Engineer: The target is a bacterial SnoaL-like domain-containing protein: MEAVNKQLLRHVYGEISKGNVQPLLDSLADDVEWTIIGSTALSGTSRGKQEVIDKLLKPIRARLADGPIVFQPERFIAEGEYVVMQAKGRATALSGKPYNNTYCIVCRIVDGKVKEMIDYVDTELITTALGA

The starting nanobody, numbered sequentially along its chain, is: QVQLQESGGGLVQAGGSLRLSCAASGRTSTIFKMGWFRQAPGKEREFVATVFDGLDITVYADFVKGRFTLSRDNAKNMVYLQMNSLKPEDTAVYYCGASKSFAGYRKPSDYNYWGQGTQVTVSS

Analyst: Every structure and binding change here is a computational prediction, not an observation.

Engineer: What do F52P in the binder's CDR2 loop and A103G in CDR3 do together?

Analyst: The design ranks worse, so the starting sequence remains the current lead. Neither has a reliable position on the target, leaving no contacts to explain the difference.

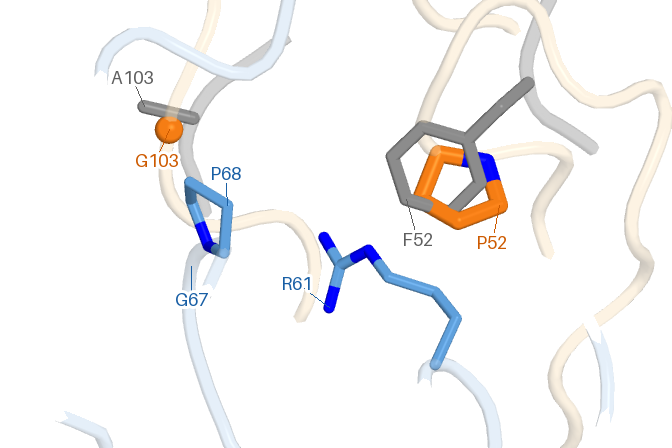
F52P and A103G near target Arg61, Gly67 and Pro68, with the old binder laid onto the new pose, old side chains gray, new ones orange and target residues blue. The close-ups each come from a single predicted structure, whose polar contacts are dashed; the description keeps to bonds found in a majority of the models.

Engineer: What about I57V in CDR2?

Analyst: It ranks higher and becomes the current lead. The binder now settles into a defined position, with Val57 against the target's helical Val4. Valine is one carbon smaller than isoleucine and may fit there more easily.

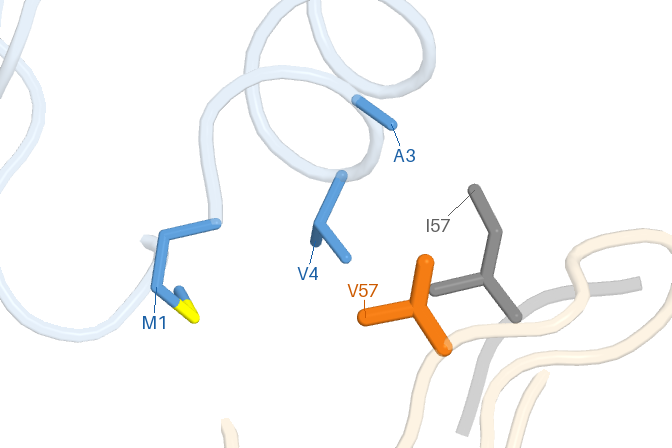
I57V beside target Met1, Ala3 and Val4.

Engineer: How does A103S fare?

Analyst: It is predicted to bind worse and is dropped. Binder Ala103 rests against target Asp26 and Ser27. Serine keeps the Ser27 contact and hydrogen-bonds to the Asp26 backbone, but that bond may not repay the cost of taking its hydroxyl out of water.

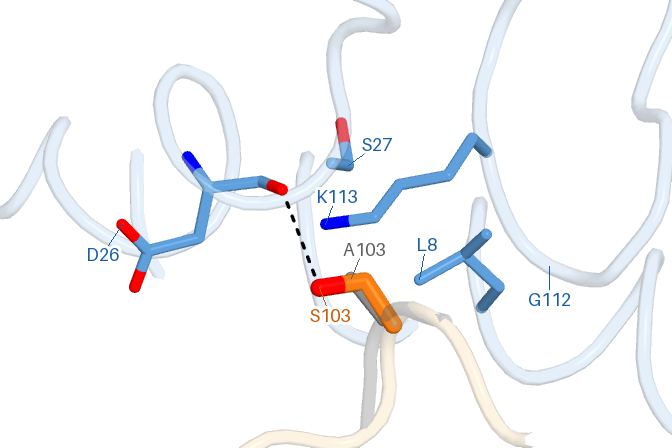
A103S with target Leu8, Asp26, Ser27, Gly112 and Lys113.

Engineer: And leucine there, A103L?

Analyst: That ranks far lower, so alanine stays. The model can no longer place the binder with confidence. The space beside target Asp26 and Ser27 probably holds a methyl group but not a longer, branched chain.

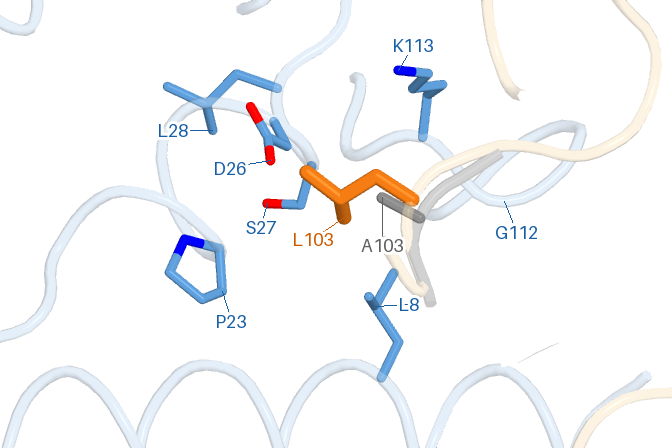
A103L laid onto the earlier pose, near target Leu8, Asp26 and Ser27.

Engineer: What happens with G104A, next door in CDR3?

Analyst: The design is far less likely to bind, by the model, and is set aside. Binder Gly104 forms a backbone-to-backbone hydrogen bond with Gly112 in a target loop, whereas alanine leaves no dependable pose. Such a close approach may leave no room for a side chain, or need a backbone shape that favors glycine.

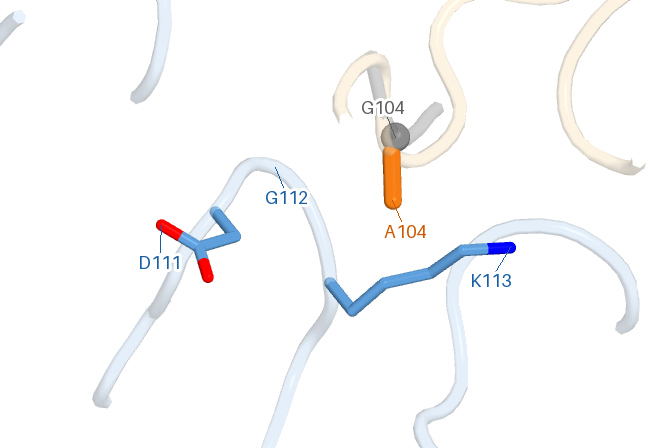
G104A laid onto the earlier pose, beside target Asp111, Gly112 and Lys113.

Engineer: What does D53L in CDR2 do?

Analyst: It ranks better and joins I57V in the current lead. The substitution replaces a negative charge with a hydrophobic group, but neither residue touches the target consistently, so contacts don't explain the gain.

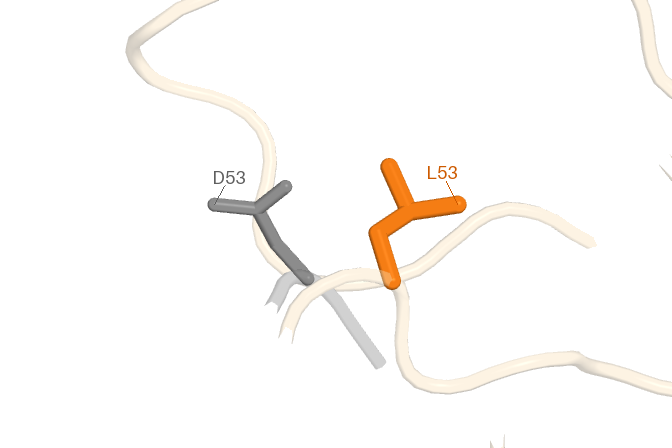
D53L, with no target residue close enough to be drawn.

Engineer: How about G104F?

Analyst: It is predicted to destabilize the complex greatly, so glycine stays. The pose that held the backbone bond to target Gly112 becomes uncertain. As with alanine, crowding or backbone strain is a plausible cause.

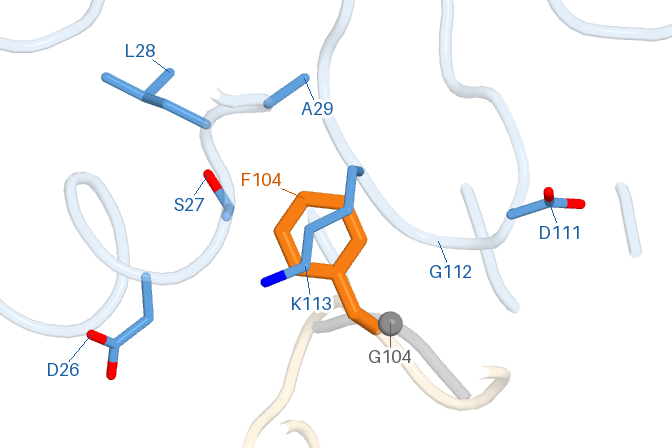
G104F laid onto the earlier pose, near target Asp26, Ser27, Asp111 and Gly112.

Engineer: And F52I?

Analyst: It ranks far worse and is discarded. Binder Phe52 lies against target Val4, while the isoleucine design finds no clear placement. Both side chains are hydrophobic, which suggests that the flat ring's shape matters.

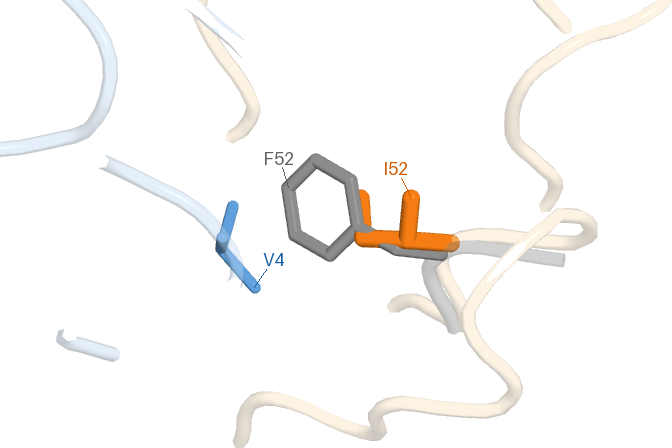
F52I beside target Val4.

Engineer: What comes of pairing F102Y and G104Y in CDR3?

Analyst: The pair ranks much lower, and neither is kept. In the current lead, Phe102 touches target Gln7 and Leu8, and Gly104 bonds to target Gly112. With two tyrosines, no trustworthy arrangement emerges. Losing glycine could account for that, so the added hydroxyl at 102 can't be judged.

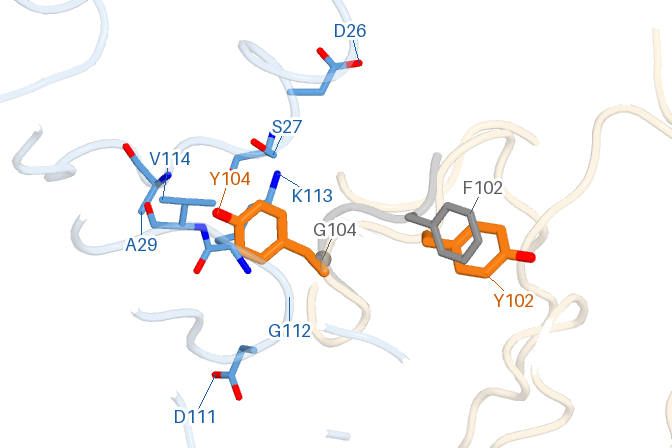
F102Y and G104Y laid onto the earlier pose, near target Asp26, Ser27, Asp111 and Gly112.

Engineer: What about L55I in CDR2 with A103G?

Analyst: This design is predicted to bind far worse, and the current lead stands. Binder Leu55 meets target Val4 and Gln7, and Ala103 meets target Asp26 and Ser27, but the new pair leaves the pose unresolved. Isoleucine branches nearer the backbone, while glycine removes a methyl and adds flexibility. Either could be responsible.

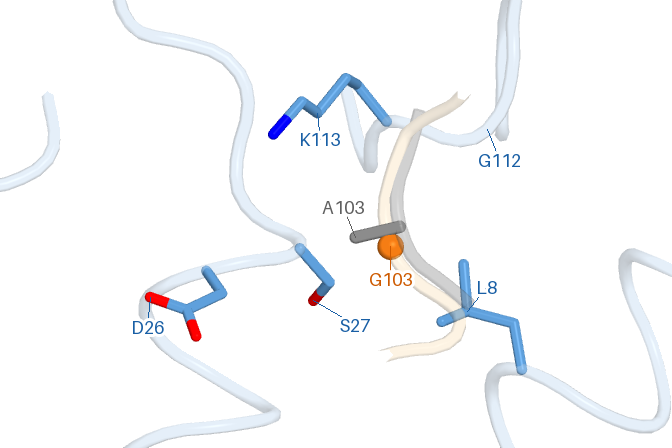
A103G with target Leu8, Asp26, Ser27, Gly112 and Lys113.

Engineer: And L55V with F102P?

Analyst: That ranks far higher, and both enter the current lead. Binder Val55 keeps leucine's contacts with target Val4 and Gln7 and adds Ala3. Pro102 keeps target Gln7 and Leu8 and adds His11, while Phe32 in the binder's CDR1 now reaches Gln7. Smaller side chains may let the target helix sit closer, and proline may stiffen CDR3, though this design can't divide the credit.

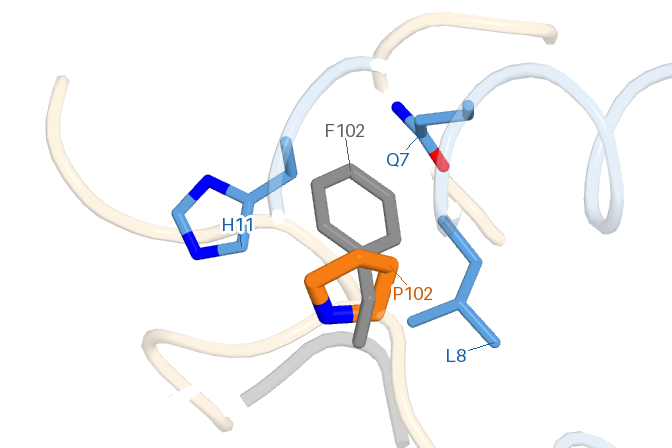
F102P beside target Gln7, Leu8 and His11.

Engineer: How do G104K and Y105F in CDR3 fare?

Analyst: By the model, the design is much less likely to bind, so both are dropped. Binder Tyr105 touches target Met1 and Asp111 and hydrogen-bonds to the latter, while the variant has no settled pose. Phenylalanine lacks the hydroxyl, but replacing Gly104 beside target Gly112 may be enough to explain the loss.

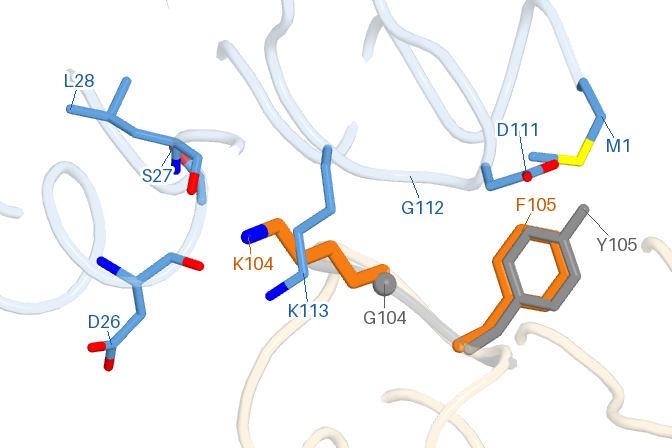
G104K and Y105F laid onto the earlier pose, near target Met1, Asp111, Gly112 and Lys113.

Engineer: What if P102F restores phenylalanine?

Analyst: It ranks lower, so proline stays, with its benefit now isolated from that of Val55. Both residues touch target Gln7, Leu8 and His11, but binder Phe32 loses its contact with Gln7. The compact proline may help by letting CDR1 approach the helix.

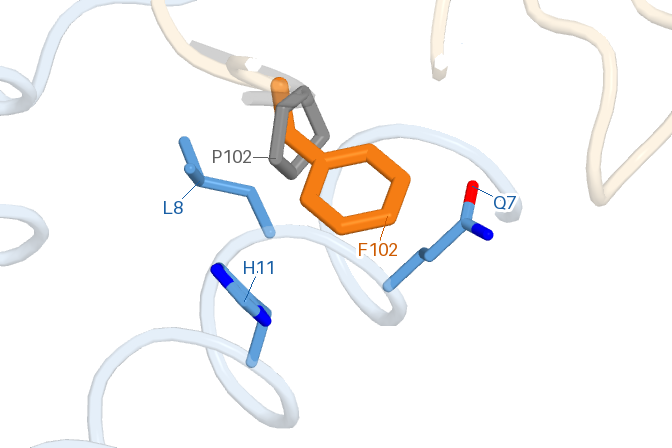
P102F beside target Gln7, Leu8 and His11.

Engineer: What about G54R in CDR2 with Y105I?

Analyst: The pair is predicted to bind better and is carried into the current lead. Binder Ile105 keeps target Met1 and Asp111 and adds Gly112, although tyrosine's hydrogen bond goes, as does binder Arg106's packing against Asp111. Position 54 only grazes target Gln7, before and after. The hydrogen bond seems dispensable, but the gain can't be assigned to either substitution.

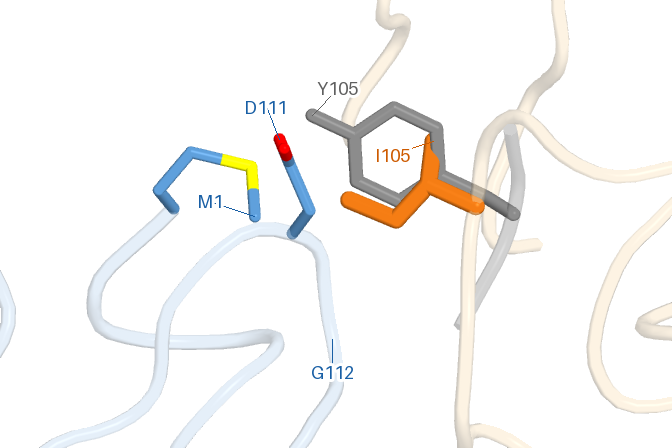
Y105I beside target Met1, Asp111 and Gly112.

Engineer: And A103W with I105N?

Analyst: They rank far worse, and neither is kept. Binder Ala103 sits against target Ser27, and Ile105 against target Met1, Asp111 and Gly112, whereas the variant can't be reliably positioned. Tryptophan probably crowds its site, as leucine may have, and polar asparagine could pack less well, but their effects aren't separable.

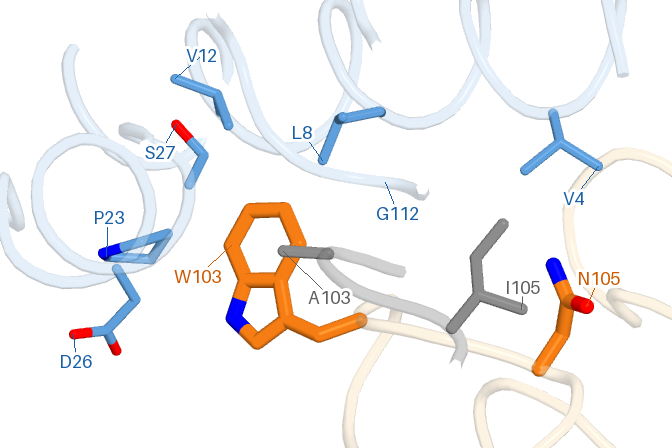
A103W and I105N near target Val4, Leu8, Asp26, Ser27 and Gly112.

Engineer: What do F52L and G104A do together?

Analyst: They are predicted to destabilize the complex severely, leaving the current lead unchanged. The pose with Phe52 on target Val4 and Gly104 bonded to target Gly112 gives way to an uncertain one. G104A alone has a similar effect in an earlier design, so this says little about leucine.

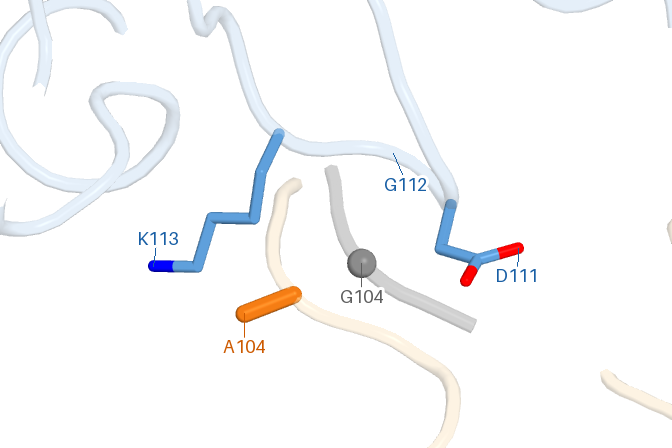
G104A beside target Asp111, Gly112 and Lys113.

Engineer: How about F52V alone?

Analyst: It ranks worse, so phenylalanine stays. Valine still touches target Val4, binder Ile105 gains a backbone-to-backbone hydrogen bond with target Asp111, and binder Arg106 packs against Asp111 again. These additions apparently don't make up for the ring. The contacts don't explain why valine retains a clear pose when isoleucine doesn't, and those designs also differ elsewhere.

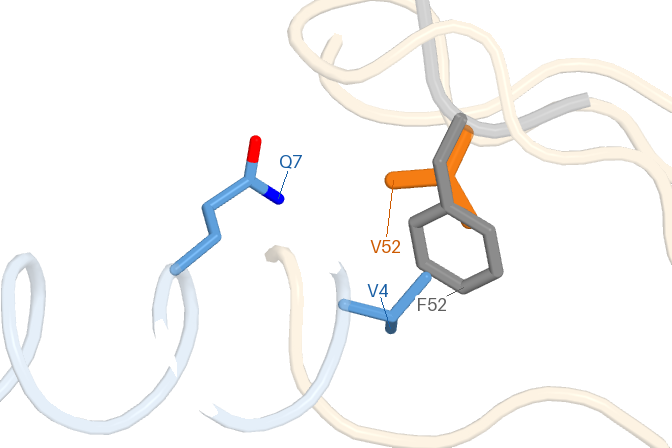
F52V beside target Val4 and Gln7.

Engineer: Which design comes out best overall?

Analyst: The one carrying D53L, G54R, L55V, I57V, F102P and Y105I, which ranks far better than the start and has a confidently predicted interface. Its sequence is: QVQLQESGGGLVQAGGSLRLSCAASGRTSTIFKMGWFRQAPGKEREFVATVFLRVDVTVYADFVKGRFTLSRDNAKNMVYLQMNSLKPEDTAVYYCGASKSPAGIRKPSDYNYWGQGTQVTVSS

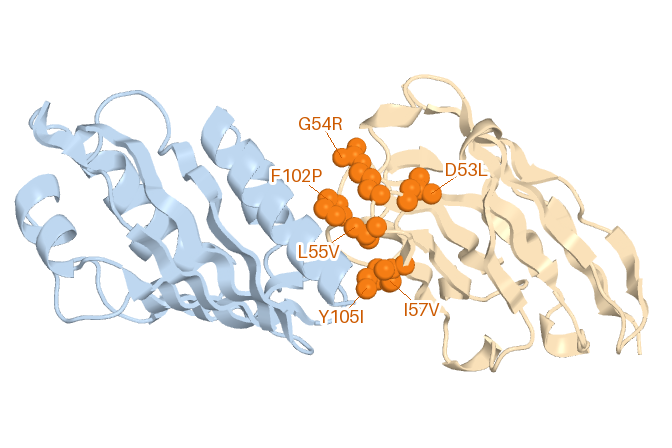
The whole final complex, with the target pale blue, the binder pale orange and side chains that differ from the start as orange spheres.

Engineer: What does this target want from a binder?

Analyst: The predictions favor hydrophobic side chains, several of them compact, along the target helix from Ala3 to His11. Binder Val55, Val57 and the ring of Phe52 gather around target Val4. Binder Pro102 covers target Gln7, Leu8 and His11, with Phe32 joining it at Gln7 and His11.

Further along CDR3, they favor a small, nonpolar Ala103 against target Ser27, Gly104 for the backbone bond to target Gly112, and a hydrophobic Ile105 against target Met1, Asp111 and Gly112. Two modelled salt bridges complete the interface, from binder Arg106 to target Asp111 and from binder Asp110 to target Lys113, though no substitution tests them. Leu53 and Arg54 are retained with no clear interface role.

The predictions argue against trading the ring at 52 for isoleucine or valine, putting bulk or a hydroxyl at 103, and, most consistently, adding a side chain at 104, where every design lacking glycine ranks far lower.